# Tuning a minibinder against a mini-ribonuclease 3-like protein

A phenylalanine sits in a loop of the mini-ribonuclease 3-like protein from Fusobacteriaceae, among lysine, arginine and serine neighbours. An 85-residue helical minibinder was modelled against this loop and the adjoining helix. All structures here were predicted, and every verdict on binding was computed from them rather than measured.

Target sequence: MVNIDLKDAGGLPLAYLGDAVWELTVREYFVEKGYKINTMNKKVKKLVNAKAQSVIFKSILEDLDEDYKAVARRAKNSNIKSFPRSCSIMEYREATAFEALIAAFYINGETCRIKKILENHISEGEK

Starting binder: NDDDDDGDDEEEDERRYERYINLFDEAMDLLDELGEDDDEYEIFMAILERIDDNFQKMSYRTLNNLLDRLIKDIRAYLKKRKAAQ

A model of the two together, with the target as the first chain:
Amino acid sequence: MVNIDLKDAGGLPLAYLGDAVWELTVREYFVEKGYKINTMNKKVKKLVNAKAQSVIFKSILEDLDEDYKAVARRAKNSNIKSFPRSCSIMEYREATAFEALIAAFYINGETCRIKKILENHISEGEK
Amino acid sequence: NDDDDDGDDEEEDERRYERYINLFDEAMDLLDELGEDDDEYEIFMAILERIDDNFQKMSYRTLNNLLDRLIKDIRAYLKKRKAAQ
């Protein structure tokens, strides 16, 4: 179990952890669905990228309690020296905030919440 | 800012890119200082979002000019707000 005080944790270290947690969650979801490997890889890549994470971040932000909003804000406001030109600065910052939130949920043992965020996003895209 | 467009080199392009990042951060910091509760927050944020949404369609020279104007407008508003306290 990771033992980190979320009030003291830096936004970029949390995002670093959350990147792995989110990809794990997404991969588990699609492995359970039984897709062929090439199809599964395409579906995972559609959810493990800055643009997708920015969209999901905006969809969950207003429902967060203030402690999680503070985690997101710290990560979003982290100093950056560059950003990939395939996305905007705001998309990149929002994706970073999303990953920090995923790490925070994971550290607090709220893995079911992470899965529900994924499931809700997938069901919205099917409409 | 340059009279001679043939002279833009890798260093000048890098300086404009770095300035874009810095100006964007400054605008975000000013909006954080303004506060989401201020009546003008949504107006200034919408301008920044429009710049962000369209950044691939504009040169960094144009983007930086737009950010400079936005920053000046936010700072002027904040100065007026402080004077009204």
């Amino acid at each position: 179990m990771v033992n980190i005080d979320l009030k003291d944790a830096g936004g970029l270290p949390l995002a670093y952890l959350g990147d792995a947690v989110w990809e794990l969650t997404v991969r588990e979801y699609f492995v359970e669905k039984g897709y062929k490997i090439n199809t599964m890889n395409k579906k995972v890549k559609k959810l493990v990228n800055a643009k997708a994470q920015s969209v999901i971040f905006k969809s969950i932000l207003e429902d967060l309690d203030e402690d999680y909003k503070a985690v997101a804000r710290r990560a979003k406001n982290s100093n950056i020296k560059s950003f990939p030109r395939s996305c905007s600065i705001m998309e990149y910052r929002e994706a970073t905030a999303f990953e920090a939130l995923i790490a925070a949920f994971y550290i607090n043992g709220e893995t079911c919440r992470i899965k529900k965020i994924l499931e809700n996003h997938i069901s919205e895209g099917e409409k | 800012n340059d009279d001679d467009d043939d002279g833009d080199d890798e260093e000048e392009d890098e300086r404009r890119y770095e300035r874009y990042i810095n100006l964007f951060d400054e605008a975000m910091d000013l909006l954080d200082e303004l506060g989401e509760d201020d009546d003008e927050y949504e107006i200034f944020m919408a301008i920044l979002e429009r710049i962000d949404d369209n950044f691939q369609k504009m040169s960094y020279r144009t983007l930086n000019n737009l950010l400079d104007r936005l920053i000046k407008d936010i700072r002027a508003y904040l100065k007026k707000r402080k004077a009204a306290q």

Each round altered the baseline, the best design so far. Residues belong to the binder unless marked as the target's.

## Round 1: D52N

D52, in helix 2, hydrogen-bonded to target S88 and the backbone of target I89 and M90, and rested against that methionine. Carrying D52N, the binder was predicted to be about as strong as the baseline, which stayed. N52 kept all but the bond to target I89, suggesting that the charge was dispensable.

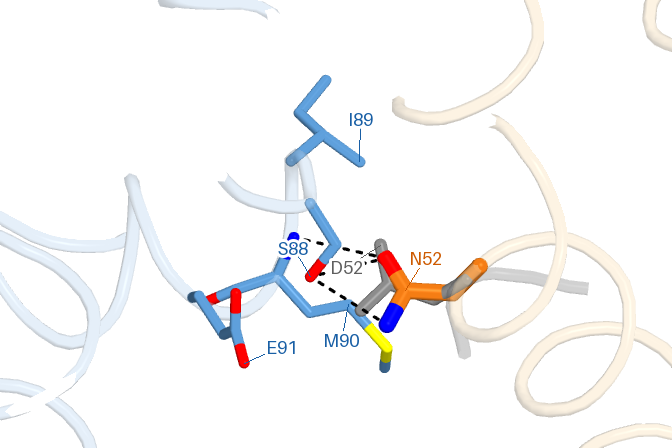
D52N beside target S88, I89, M90 and E91, with the old side chain gray, the new orange and target residues blue. The close-ups each come from a single predicted structure, whose polar contacts are dashed; the discussion ignores those that don't recur across predictions.

## Round 2: D52L

D52L put a similarly sized hydrocarbon at the same contact with target S88, I89 and M90. It was worth a look, because it sharply impaired predicted binding. No reliable binding arrangement emerged, probably because leucine's side chain cannot form hydrogen bonds.

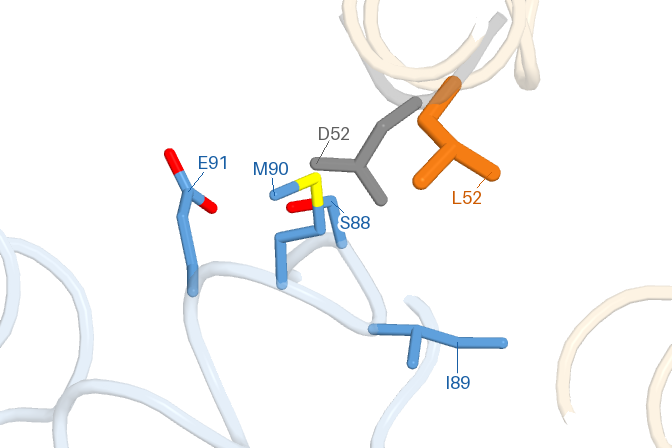
D52L overlaid on the earlier design's pose, near target S88, I89 and M90.

## Round 3: D52M

D52M exchanged those same hydrogen bonds for a flexible, nonpolar chain. When it went into the binder, predicted affinity fell. The complex was again uncertain, and flexibility apparently could not substitute for polarity.

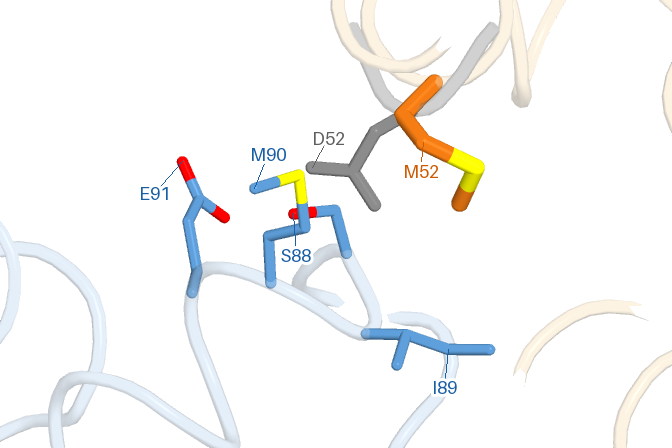
D52M overlaid on the earlier design's pose, near target S88, I89 and M90.

## Round 4: Y20F/F24Y

In helix 1, Y20 lay against target F83 and I89, and F24 against target I89 and M90. Carrying Y20F/F24Y, the binder was predicted to be far weaker. It could not be placed reliably, and either the removed hydroxyl or the added one might have been responsible.

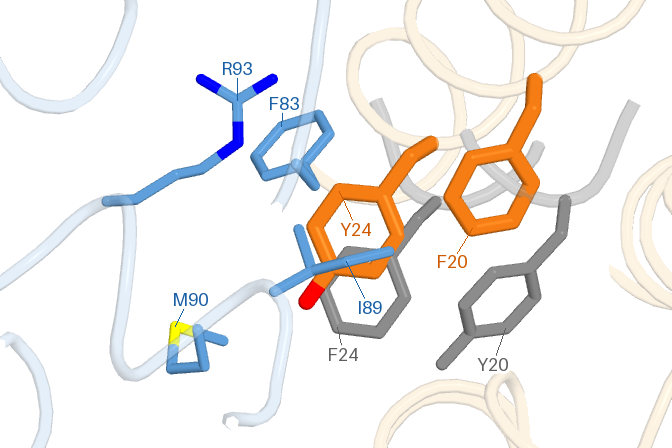
Y20F/F24Y with target F83, I89, M90 and R93.

## Round 5: F55L

F55, in helix 2, touched target F83, R85, C87 and S88. F55L was instructive because it greatly weakened modelled binding. With no dependable complex to inspect, one can only infer that leucine covered the loop less well than a broad ring.

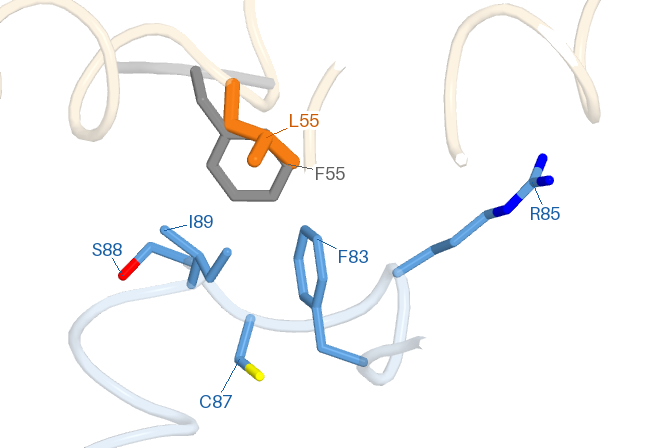
F55L with target F83, R85, C87 and S88.

## Round 6: F24L/D25Y

F24 contacted target I89 and M90, while its neighbour D25 formed a salt bridge with target R93. When F24L/D25Y went in, predicted affinity roughly held, and the baseline stayed. L24 retained only target I89, while Y25 bonded to the backbone of target I80 and leaned on target F83 and R93. Elsewhere, D13 and E14 paired with target R85, and Y17 lost its contacts. Gains may have offset losses.

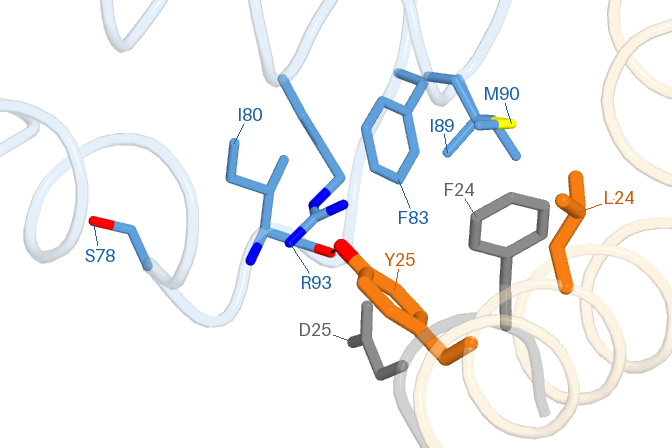
F24L/D25Y with target I80, F83, I89, M90 and R93.

## Round 7: Y17R/D29N

In helix 1, Y17 touched target S82 and F83 and hydrogen-bonded to the latter's backbone, while D29 had no lasting partner. Carrying Y17R/D29N, the binder was predicted to be stronger and became the baseline. R17 kept the backbone bond and lay against target F83 and R85, despite the latter's like charge. N29 remained unengaged, and F55 and Y60 lost touch with target R85. These contacts did not explain the gain.

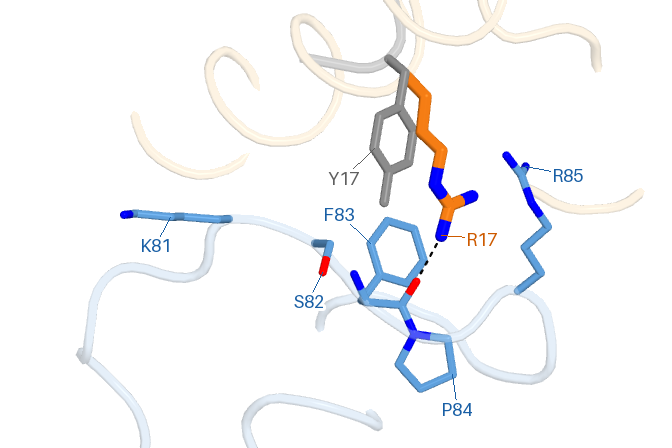
Y17R with target S82, F83, P84 and R85.

## Round 8: R17Y/D52W

R17Y/D52W restored tyrosine beside target F83 and replaced the aspartate bonded to target S88, I89 and M90. The pair merited attention because it severely impaired predicted binding. The binder's placement became uncertain. Since Y17 had been tolerated before, the bulky tryptophan was the likelier cause, though it was not tested alone.

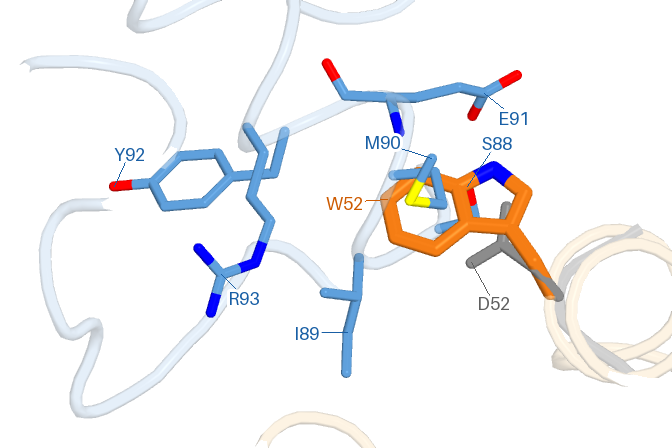
D52W overlaid on the earlier design's pose, near target residues S88 to R93.

## Round 9: E49Y

E49, in helix 2, had no persistent target contact in the baseline. When E49Y went in, predicted affinity rose substantially, and the replacement was kept. Y49 hydrogen-bonded to target K76 and E94 and nestled against target M90 and E94. D25 also gained contacts with target N79 and I80, and M28 with target R93. Tyrosine probably suited this mixed patch by offering both a ring and a polar tip.

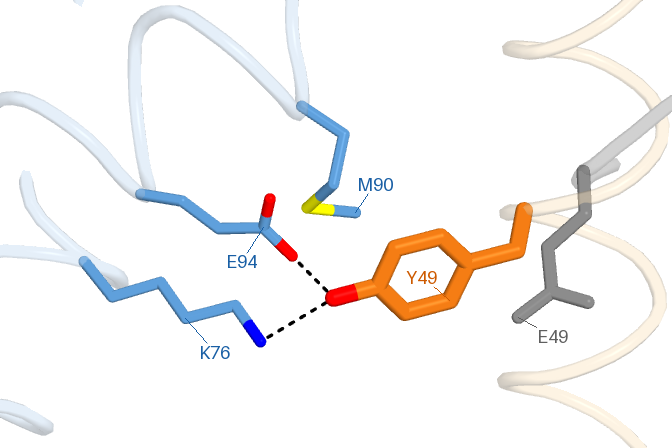
E49Y with target K76, M90 and E94.

## Round 10: I21G

I21, in helix 1, sat against target I80, K81 and F83. Carrying I21G, the binder was predicted to be much weaker. G21 only grazed target F83 and I89, and F55 lost target F83. Despite new contacts elsewhere, glycine probably left a gap and may have loosened the helix.

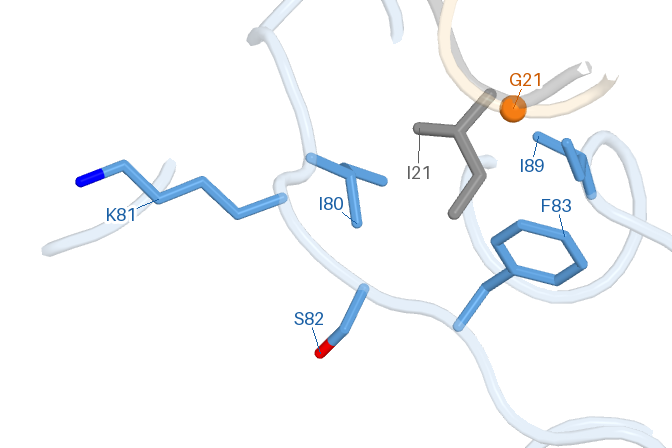
I21G with target I80, K81, F83 and I89.

## Round 11: E14Y

E14, in helix 1, formed a salt bridge with target R85 in this baseline. E14Y was worth examining because it strongly impaired computed binding. Y14 found no stable partner, suggesting that the charge pairing had mattered.

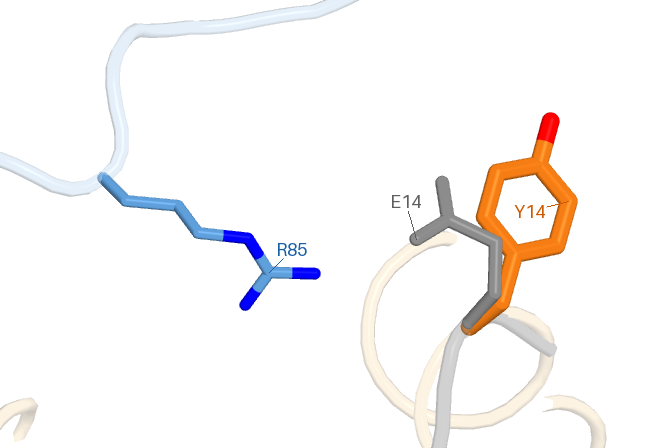
E14Y with target R85.

## Round 12: M28D/D52L

M28, in helix 1, touched target K76, M90 and R93, while D52 bonded to target S88, I89 and M90. When M28D/D52L went in, predicted affinity fell steeply. No trustworthy complex emerged, but D52L alone had done that before, so the effect of M28D remained unknown.

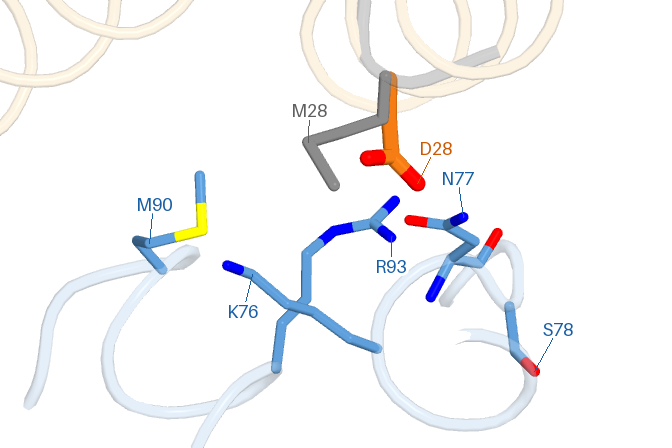
M28D overlaid on the earlier design's pose, near target K76, M90 and R93.

## Round 13: Y20R

Y20 rested against target F83 and I89. Carrying Y20R, the binder was expected to bind far more weakly. R20 kept only target I89, F55 slipped from target F83, and D25 and N29 lost hydrogen bonds to the loop. The tyrosine ring may have helped seat the whole loop.

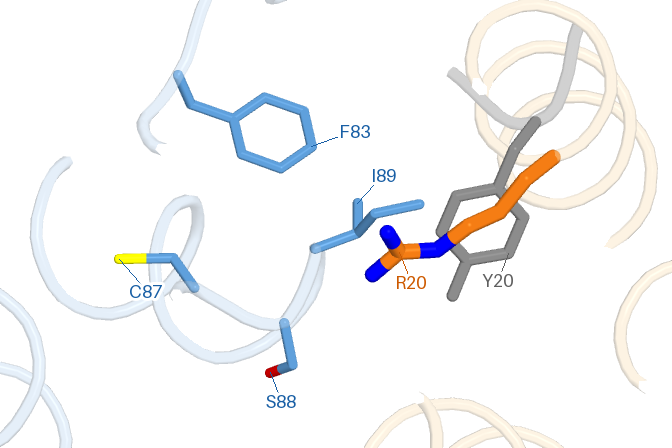
Y20R with target F83, C87, S88 and I89.

## Round 14: D32R/D52M

D32, in helix 1, hydrogen-bonded to target N77, and D52 to target S88, I89 and M90. D32R/D52M deserved a look because it greatly reduced predicted binding. R32 merely brushed target N77, and M52 touched target M90 without hydrogen bonding. The lost polar contacts were a plausible cause, although the replacements' shares could not be separated.

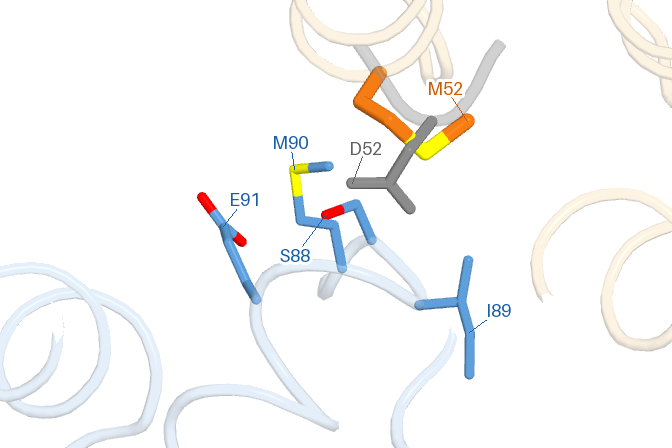
D52M with target S88, I89, M90 and E91.

## Round 15: F24M

F24 lay against target I89 and M90. When F24M went in, modelled affinity dropped sharply. M24 touched the same residues, so its own contacts did not explain the fall. Farther away, N29 lost its bond to target N79 and E36 its packing against target R73, perhaps reflecting a shifted fit.

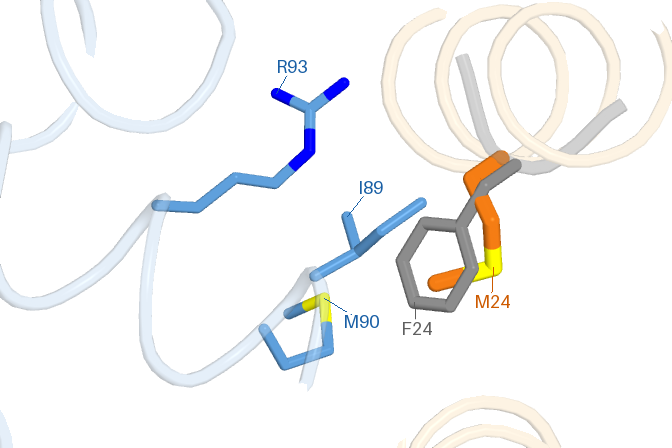
F24M with target I89, M90 and R93.

## Round 16: D25N

D25 touched target N79, bonded to the backbone of target I80 and formed a salt bridge with target R93. Carrying D25N, the binder was predicted to be far stronger and became the baseline. N25 kept these partners, with a hydrogen bond replacing the salt bridge, while F55 lost target C87. A neutral amide may be easier to bury, though the contacts hardly explained so large a gain.

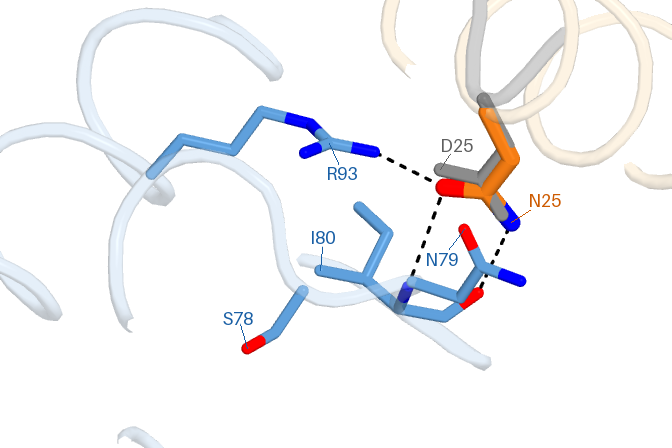
D25N with target S78, N79, I80 and R93.

## Round 17: R17Y/E36A

R17 contacted target F83 and R85, while E36, in a binder loop, formed a salt bridge with target R73. R17Y/E36A was informative because it impaired predicted binding. Y17 held target F83 but not target R85, and A36 had no regular partner. Either loss might have outweighed the contacts gained by I21, F55 and Q56.

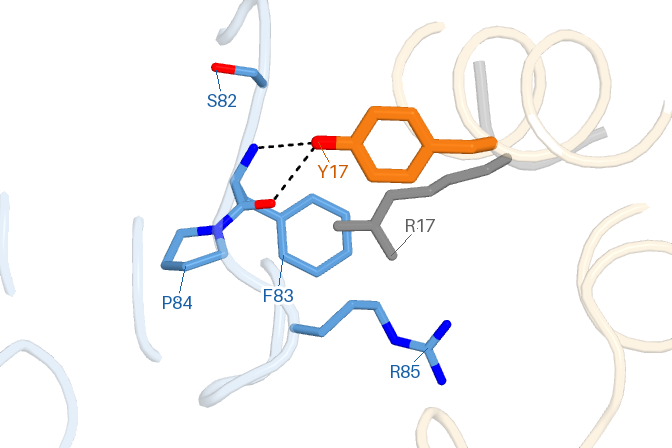
R17Y with target S82, F83, P84 and R85.

## Round 18: Y49F/D52M

Y49 hydrogen-bonded to target K76 and E94, and D52 to target S88, I89 and M90. When Y49F/D52M went in, predicted affinity fell a long way. The binder had no reliable position, plausibly because neither new side chain could supply those bonds. The value of the tyrosine hydroxyl alone was not established.

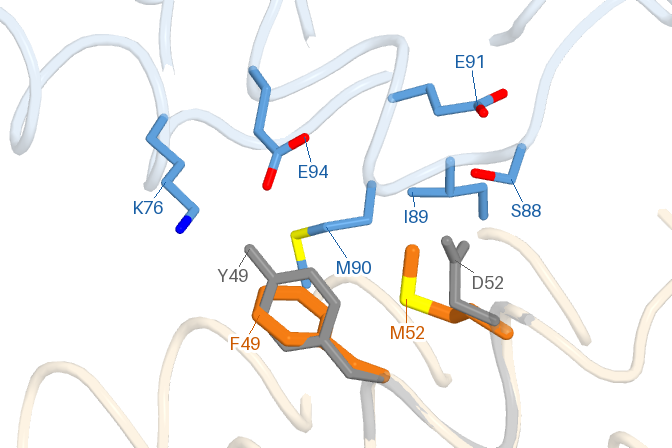
Y49F/D52M overlaid on the earlier design's pose, near target K76, S88, I89, M90 and E94.

## What this target wants from a binder

The best design came from round 16. It carried Y17R/D25N/D29N/E49Y and was predicted to bind far better than the starting binder, with a confidently modelled interface.

Final binder: NDDDDDGDDEEEDERRRERYINLFNEAMNLLDELGEDDDEYEIFMAILYRIDDNFQKMSYRTLNNLLDRLIKDIRAYLKKRKAAQ

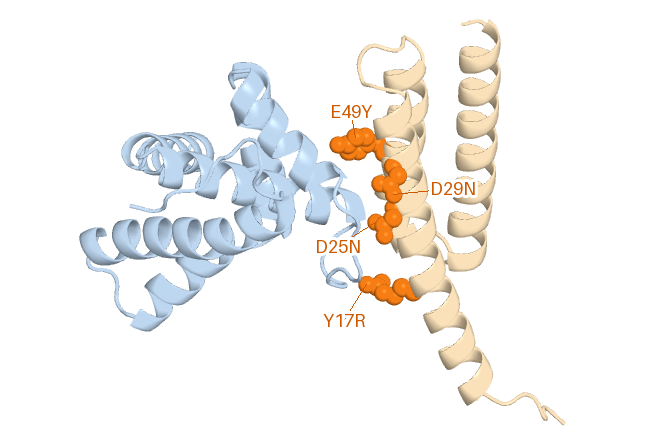
The final complex, with the target pale blue, the binder pale orange and side chains that differ from the start as orange spheres.

The predictions favored a hydrophobic core of Y20, I21, F24 and F55 around target F83, I89 and M90. Arginine at 20, glycine at 21, methionine at 24 and leucine at 55 each carried a large predicted cost. Leucine at 24 was tolerated alongside D25Y, so a ring there may not be essential.

Around that core, they favored specific polar side chains: aspartate or asparagine at 52 for target S88 and the adjacent backbone, and glutamate at 14 for target R85. The largest predicted gains came from tyrosine at 49, facing target K76, M90 and E94, and asparagine at 25, between target I80 and R93. R17, M28, N29, D32 and E36 extended the final interface, but none was tested alone.

The predictions argued against nonpolar or bulky side chains at 52, and against choosing residues by charge alone. Although this site is rich in basic residues, they preferred an acid to tyrosine at 14, but neutral hydrogen-bonding side chains to the acids at 25 and 49.